User: How does this starting nanobody sit on its target, a type I restriction enzyme HsdR N-terminal domain-containing protein from Flammeovirgaceae?

Target: MKLNLPPFDHKLQKREGKIYILDIIRKKYVLLFPEEWVRQHFIHFLLNEDYPKSLIQIEKGHQYNTLKRRTDLVAYSRNGKPFLLVECKAPHIKMNDAVLKQTMAYNQSYNAPFACVTNGVDHIFLSYNTTTKNYDRINQLPVFAKAL

Starting design: QVQLQESGGGLVQPGGSLRLSCAASGFIISKGTMGWFRQAPGKEREFVAASLGYIDFTNYADSVKGRFTISTDNAKNTVYLQMNSLNSGDTAVYYCAALSNDGPFDESADGWAYWGQGTQVTVSS

A model of the two together, with the target as the first chain:
Amino acid sequence: MKLNLPPFDHKLQKREGKIYILDIIRKKYVLLFPEEWVRQHFIHFLLNEDYPKSLIQIEKGHQYNTLKRRTDLVAYSRNGKPFLLVECKAPHIKMNDAVLKQTMAYNQSYNAPFACVTNGVDHIFLSYNTTTKNYDRINQLPVFAKAL
Amino acid sequence: QVQLQESGGGLVQPGGSLRLSCAASGFIISKGTMGWFRQAPGKEREFVAASLGYIDFTNYADSVKGRFTISTDNAKNTVYLQMNSLNSGDTAVYYCAALSNDGPFDESADGWAYWGQGTQVTVSS
């Protein structure tokens, strides 16, 4: 299956009957599964779009939060505030209103000006409109803000 | 509801070939992971082959590499196992299996969510 994201030079390892993929943000090999495949592609997409590697954080990867209200990726602005929240889903997950509502609820904790929900095939980009106090759908990945 | 239906098993002479089929419903094989396991009498189920449809990747147990080929027909939502150069060690019930839609690949049978009923392959002279 082809994703609607730029290909990247991925690295795989087989260990004890499982398959792992190199994660350059977490600097280790992580278990490969469909959502992780989407996440790794999106990380490299952000890097190709000049998002600084040091300002990208991954919140997914362990099941300790009982609230279930965390995003997969956060890209920070140079002033340390959240800039873009990204929620990655497996390719079989349909991009519908329930998925959007979950992402919107999570962003309320971060107050990021931009958000994205992706299953690797379909991407929904959102920009917060301070006038209407609602998110507007936008056509592309936000250009990374230059810090002052 | 996921359902997996194997077919194509039978009796074959050493050195012969068989092709197993597994028709899936309720599961899109191009977006998930399909696999084959086998179980000989008195033994545990062992991994044979897998197709990770979301990355177009195939994985094989060492004992079958070069002899068995897993393939898919996405239009028919069917996975195949072409078995060549069969020997007596290949005698087993062969099971089609699927991971949960967001499950990680695992050669251990415990990691697999959905199973067919199995088809018998017997290699005897």

Advisor: All structures and binding effects here are computed, not measured. Numbering is sequential along each chain, with no antibody scheme.

In CDR1, Lys31 lies against target Met1 and His92. In CDR2, Tyr54 nestles among target Leu32, Phe33, Pro34 and Trp37, while Leu52 and Phe57 cover target Ile19. In CDR3, Asp102 rests on target Phe33, and Asp106 and Glu107 form salt bridges with target Lys18 and Lys14. This design is our initial reference.

User: Does p.Leu52Thr + p.Asp102Lys loosen the binder's hold?

Advisor: Yes, the predicted hold is far weaker. Leu52 touches target Ile19, and Asp102 hydrogen-bonds to the backbone of target Glu35. The candidate has no reliable pose, so neither substitution can be singled out.

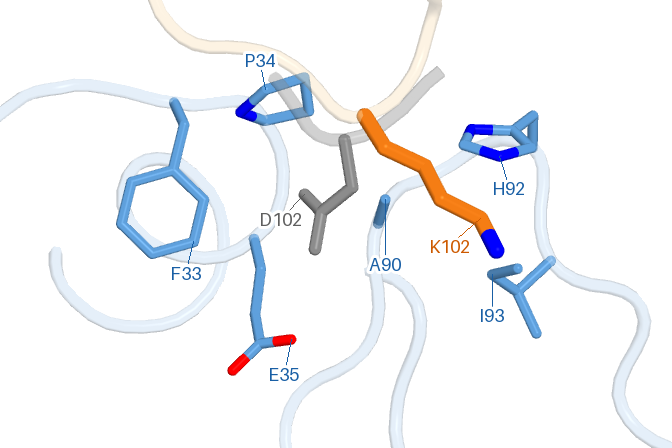
p.Asp102Lys near target Phe33, Glu35 and His92, with the old side chain gray, the new one orange and target residues blue. Each close-up shows one of several predicted models, with close polar atoms joined by dashes; some don't hold up in repeat predictions, and the text doesn't count them.

User: Sort p.Ser30Asn + p.Asp102Leu: stronger binder, weaker binder or no change?

Advisor: A weaker binder, as modelled. Asn30 meets target Met1 more fully than serine, but Leu102 trades target Phe33 and Glu35 for His92. Leucine's side chain cannot hydrogen-bond, which may be the cost.

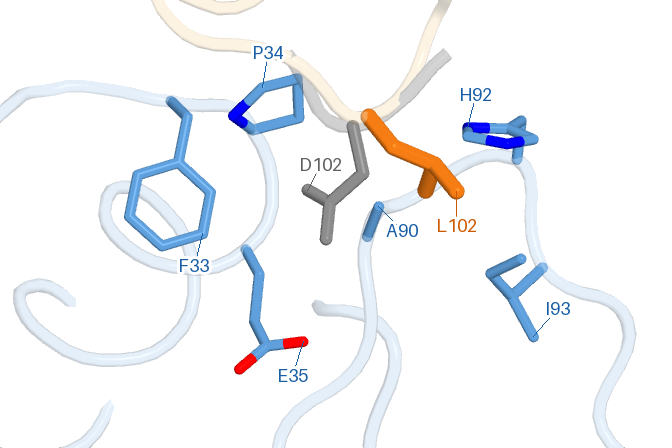
p.Asp102Leu beside target Phe33, Glu35 and His92.

User: Describe the change in predicted affinity from p.Asp102His.

Advisor: Predicted affinity falls. His102 only grazes target Phe33, His92 and Ile93, and the bond to target Glu35 disappears. Removing a negative charge near that glutamate apparently does not make up for the poorer fit.

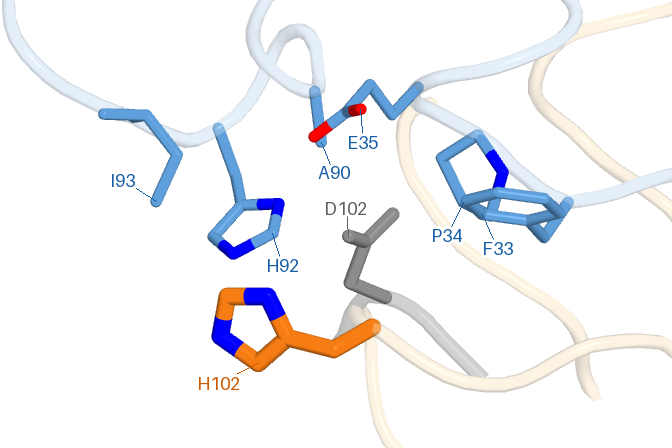
p.Asp102His among target Phe33, His92 and Ile93.

User: Does p.Ser30Gly + p.Ile55Arg reduce the grip?

Advisor: Yes, the predicted grip drops sharply. Gly30, like serine, skims target Met1. Arg55 keeps isoleucine's contact with target Trp37 and hydrogen-bonds to target His10, while Asp102 bonds to target His92. However, Tyr54 loses target Leu32, so the long, charged arginine may disturb this hydrophobic patch.

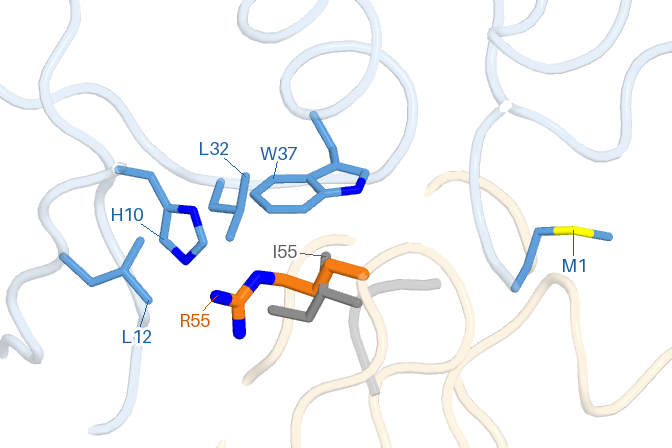
p.Ile55Arg near target His10, Leu32 and Trp37.

User: Where does p.Pro104Met belong: stronger, weaker or unchanged?

Advisor: Essentially unchanged in the prediction. Met104 keeps proline's contact with target Leu31 and adds Phe33, while Ile55 reaches target Leu12 and Phe105 reaches target Lys18. The extra packing brings no clear benefit, and proline stays.

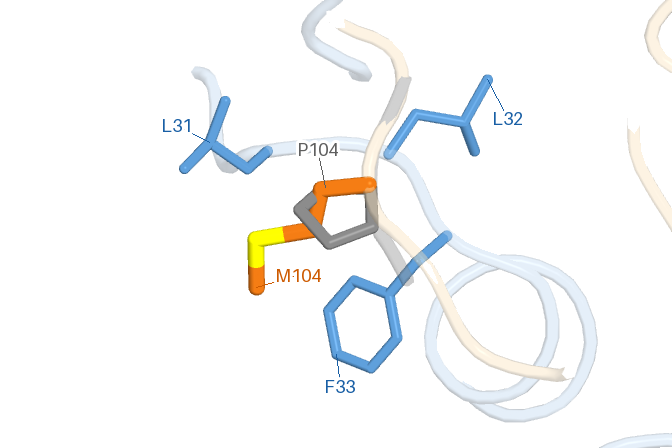
p.Pro104Met beside target Leu31, Leu32 and Phe33.

User: What does p.Asp102Pro do to affinity?

Advisor: Predicted affinity falls steeply, and no dependable pose emerges. Proline cannot reproduce aspartate's side-chain bond to target Glu35, and its ring may force CDR3 out of shape.

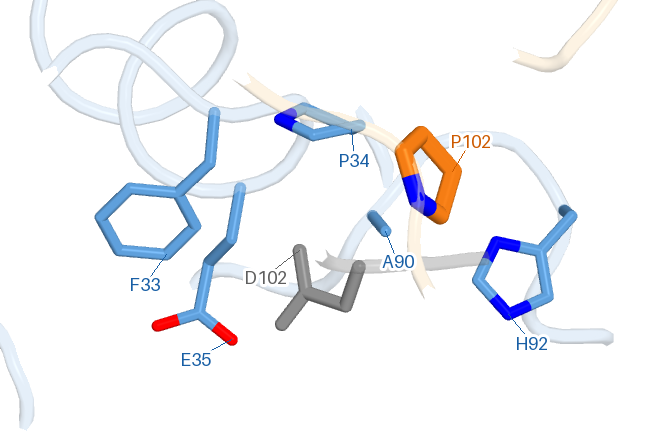
p.Asp102Pro overlaid on the reference pose, near target Phe33, Glu35 and His92.

User: Is the hold reduced by p.Asp56Ser + p.Phe105Trp?

Advisor: Yes, greatly, according to the model. In the reference, Asp56 brushes target Met1 and Phe105 sits on target Ile19. Tryptophan may be too bulky there, but with paired substitutions and no trustworthy pose, that is conjecture.

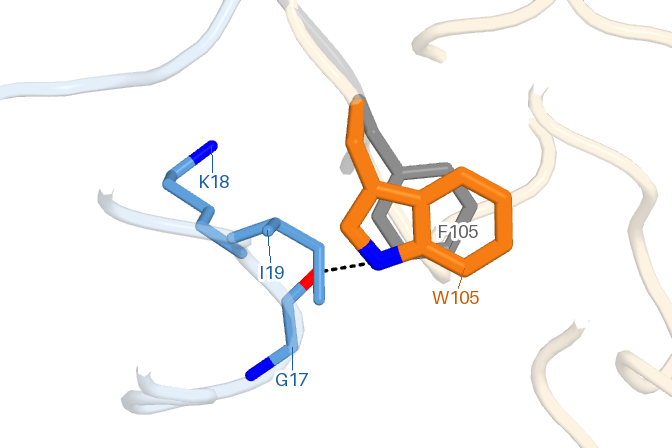
p.Phe105Trp near target Gly17, Lys18 and Ile19.

User: Classify p.Gly103Asp as stronger, weaker or unchanged.

Advisor: Much weaker in the prediction, with no convincing pose. Gly103 lies lightly against target Phe33 and Pro34. Adding a negative charge beside the binder's Asp102 and near target Glu35 plausibly causes repulsion.

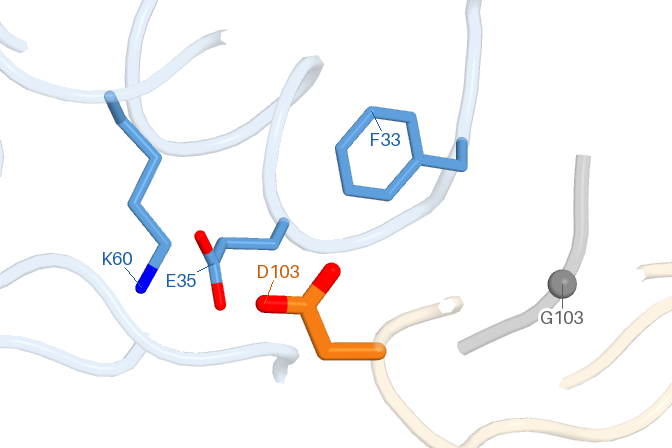
p.Gly103Asp overlaid on the reference pose, near target Phe33, Glu35 and Lys60.

User: How does affinity respond to p.Tyr54Arg + p.Glu107Pro?

Advisor: Predicted affinity plunges, and the binder cannot be placed with confidence. The pair removes the ring nestled against target Pro34 and Trp37, along with the salt bridge to target Lys14. Proline also lacks a backbone NH, which could disrupt the hydrogen bond to target Gly17. Either change might be responsible.

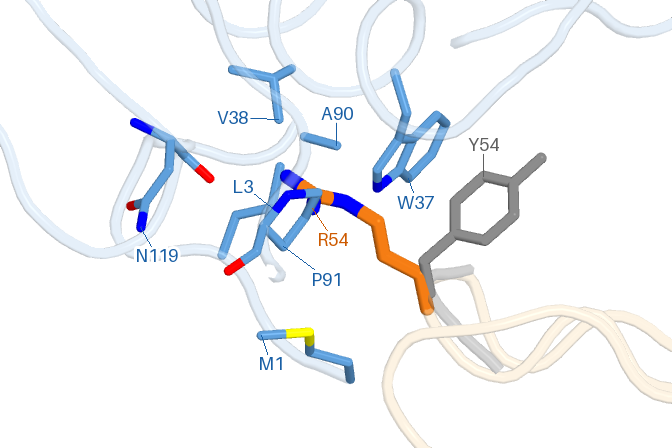
p.Tyr54Arg overlaid on the reference pose, near target Met1, Trp37 and Pro91.

User: Does p.Leu52Ile weaken the hold?

Advisor: No, the predicted hold is about the same. Ile52 touches target Ile19 less than leucine does, while Ile55 gains target Leu32 and Asp102 bonds to target His92. These shifts may offset each other, and leucine stays.

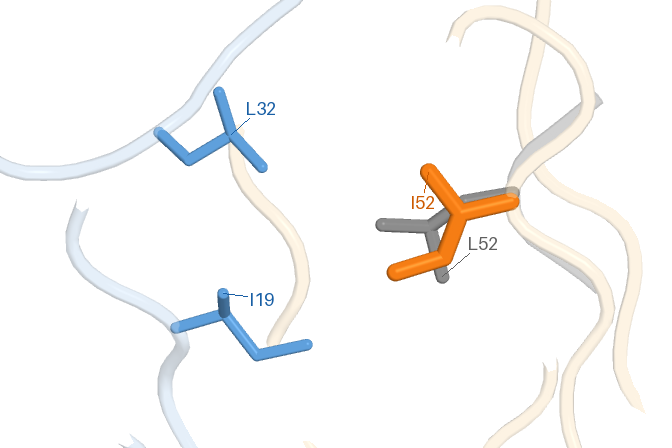
p.Leu52Ile beside target Ile19 and Leu32.

User: Which bin fits p.Gly111Ala: stronger, weaker or no change?

Advisor: Stronger, as predicted, and it becomes the reference. Neither residue at this CDR3 position steadily touches the target, yet Phe105 gains packing with target Lys18 and a backbone hydrogen bond to target Leu32. Alanine is less flexible than glycine and may steady the loop.

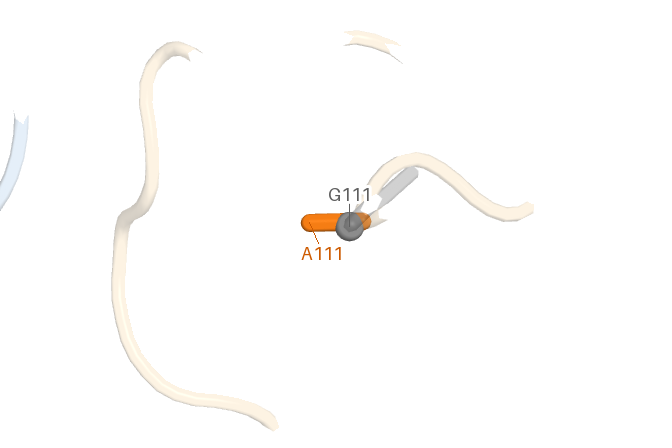
p.Gly111Ala, with no target residue close enough to draw.

User: Describe the effect of p.Ser30Trp + p.Lys31His on affinity.

Advisor: Predicted affinity holds roughly steady, so the reference stands. Trp30 covers target Met1 more than serine does, and His31 keeps lysine's contacts with target Met1 and His92. Phe105 loses its bond to target Leu32. CDR1 seems to accommodate rings without profiting from them.

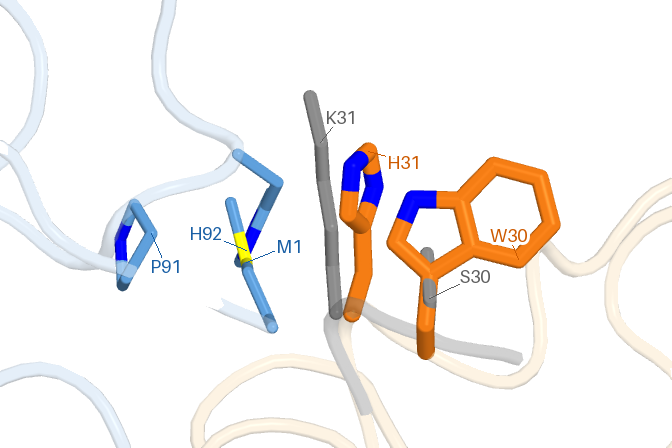
p.Ser30Trp + p.Lys31His near target Met1, Pro91 and His92.

User: Does p.Lys31Thr + p.Gly103Ala lessen the grip?

Advisor: No, the predicted grip becomes firmer, and both join the reference. Thr31 keeps target Met1 but leaves His92, and Ala103, like glycine, grazes target Phe33 and Pro34. Ile55 gains target Leu12 and Pro104 gains target Phe33, while Leu52 loses target Ile19 and Phe105 loses its recent gains. These mixed contacts do not explain the improvement, though replacing another glycine might stiffen CDR3.

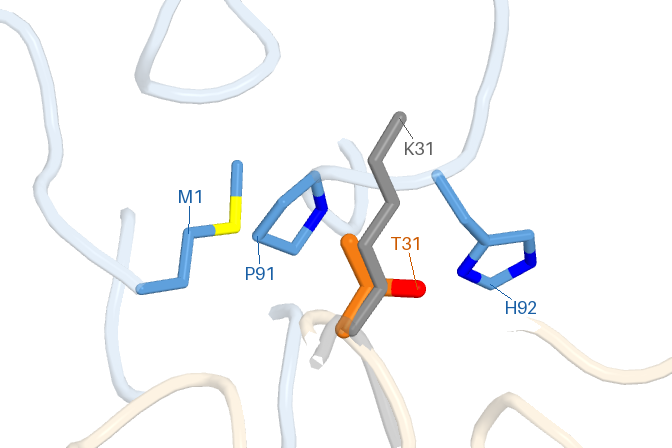
p.Lys31Thr near target Met1, Pro91 and His92.

User: Sort p.Ile55Gln + p.Pro104Val into stronger, weaker or unchanged.

Advisor: Far weaker, as computed. Gln55 keeps target Trp37 but loses Leu12, and Val104 matches proline's contacts with target Leu31 and Phe33. The loss comes despite Phe105 regaining its bond to target Leu32 and Asp106 packing against target Lys18. As with arginine, a long polar side chain may suit position 55 poorly, though valine could contribute.

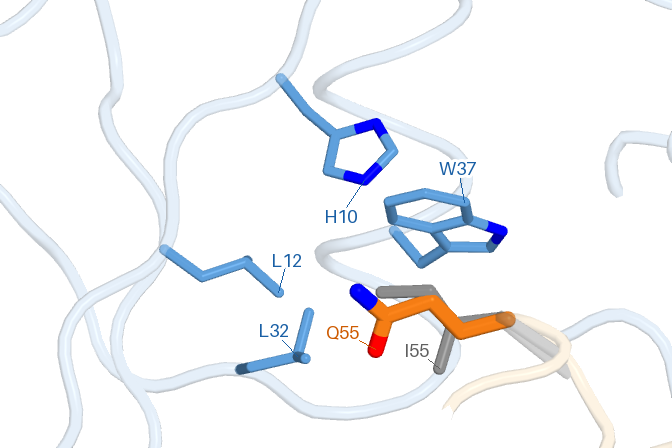
p.Ile55Gln among target Leu12, Leu32 and Trp37.

User: What happens to affinity with p.Asp102Asn + p.Asp106Glu?

Advisor: Predicted affinity hardly moves, and neither is kept. Asp102 has only light contacts in this reference, whereas Asn102 rests on target Phe33 and Ala90 and bonds to the Glu35 backbone. Glu106 touches target Lys18 but loses the salt bridge, and Thr31 gains target Pro91 and His92. Gains and losses may cancel, but position 102 seems to need compact polarity more than charge.

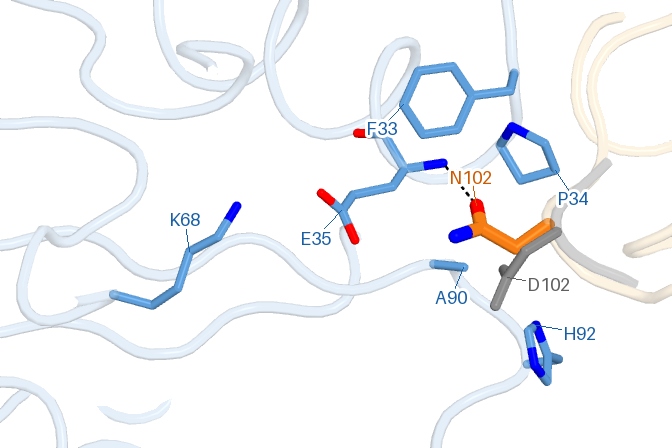
p.Asp102Asn near target Phe33, Glu35 and Ala90.

User: Does p.Tyr54His + p.Phe105Gly reduce the hold?

Advisor: Yes, the predicted hold is far weaker, with no credible pose. Histidine offers a smaller, more polar ring to the target patch around Trp37, and glycine leaves no side chain to cover target Ile19. Lost hydrophobic packing is a likely cause, at either site or both.

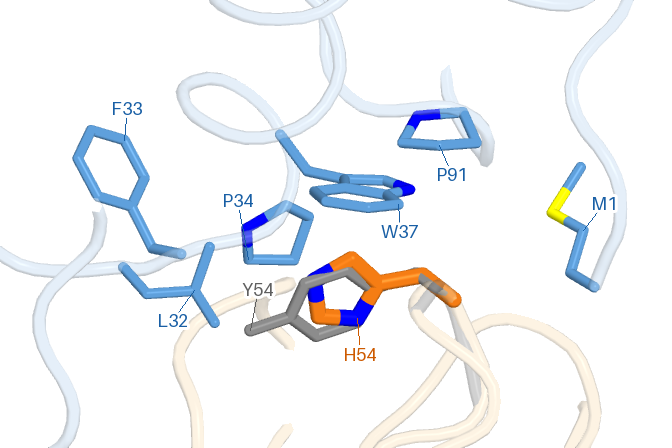
p.Tyr54His overlaid on the reference pose, near target Phe33, Pro34 and Trp37.

User: Is p.Ile55Ala + p.Phe57Leu stronger, weaker or unchanged?

Advisor: Stronger in the prediction, making it the new reference. Ala55 keeps target Trp37 and releases Leu12, while Leu57 keeps target Leu12 and releases Ile19. Thr31 gains target Pro91 and His92, and Phe105 bonds to target Leu32 again, although Pro104 loses target Phe33. Smaller nonpolar side chains may let the binder settle better, but neither substitution can be credited alone.

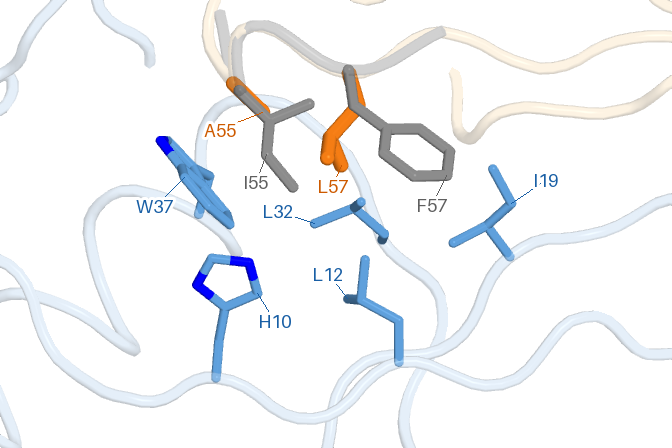
p.Ile55Ala + p.Phe57Leu near target Leu12, Ile19 and Trp37.

User: Describe how p.Ser30Thr + p.Ala103Phe changes affinity.

Advisor: Predicted affinity stays about level, so neither is adopted. Like the residues they replace, Thr30 skims target Met1, and Phe103 skims target Phe33 and Pro34. Asp102 regains target Phe33 and its bond to Glu35, bringing like charges close, while Phe105 loses its bond to target Leu32. Since a ring is tolerated at 103, aspartate's problem there is probably charge rather than size.

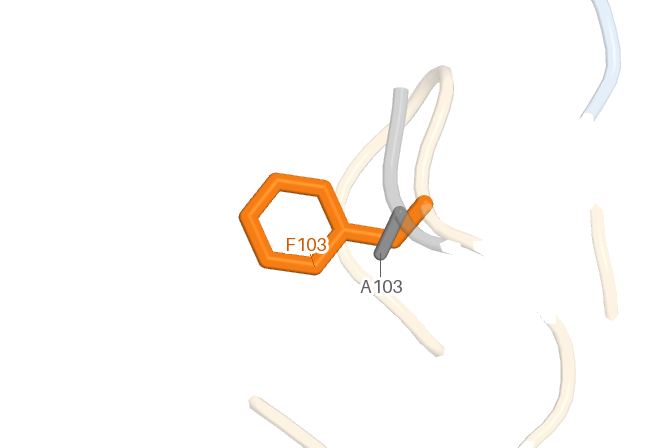
p.Ala103Phe, with no target residue near enough to show.

User: Which design comes out best, and what does this target want?

Advisor: The best carries p.Lys31Thr + p.Ile55Ala + p.Phe57Leu + p.Gly103Ala + p.Gly111Ala. It is predicted to bind far better than the start, with a confidently modelled interface.

Final design: QVQLQESGGGLVQPGGSLRLSCAASGFIISTGTMGWFRQAPGKEREFVAASLGYADLTNYADSVKGRFTISTDNAKNTVYLQMNSLNSGDTAVYYCAALSNDAPFDESADAWAYWGQGTQVTVSS

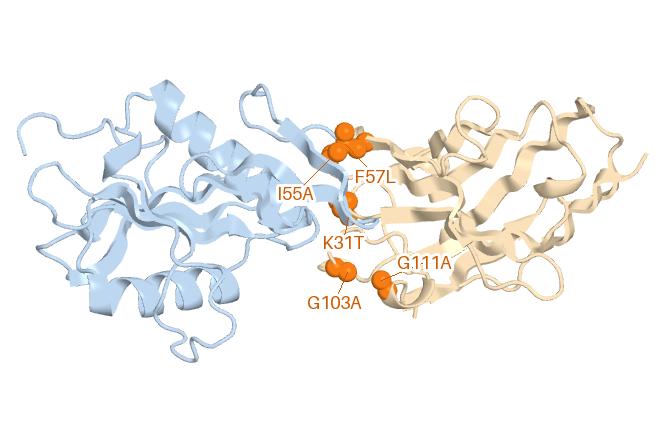
The final complex, with the target pale blue, the binder pale orange and side chains differing from the start as orange spheres.

The predictions favor aromatic Tyr54 against target Phe33, Pro34 and Trp37, and Phe105 on target Ile19, though both are only ever changed alongside another residue. Modest nonpolar side chains suit 55 and 57, facing target Trp37 and Leu12, and Pro104 covers target Leu31. Around these, acidic Asp106 and Glu107 pair with target Lys18 and Lys14, and Asn59 also hydrogen-bonds to that Lys14. Thr31, Gly53 and Asp56 hold target Met1, while Thr31 and Asn101 meet target His92.

Within CDR3, the predictions favor a compact polar residue at 102, alanine at 111 and an uncharged residue at 103. They argue against histidine or proline at 102 and aspartate at 103. Less certainly, since the evidence comes from pairs, they disfavor lysine or leucine at 102, long polar side chains at 55, and replacing Tyr54 or Phe105.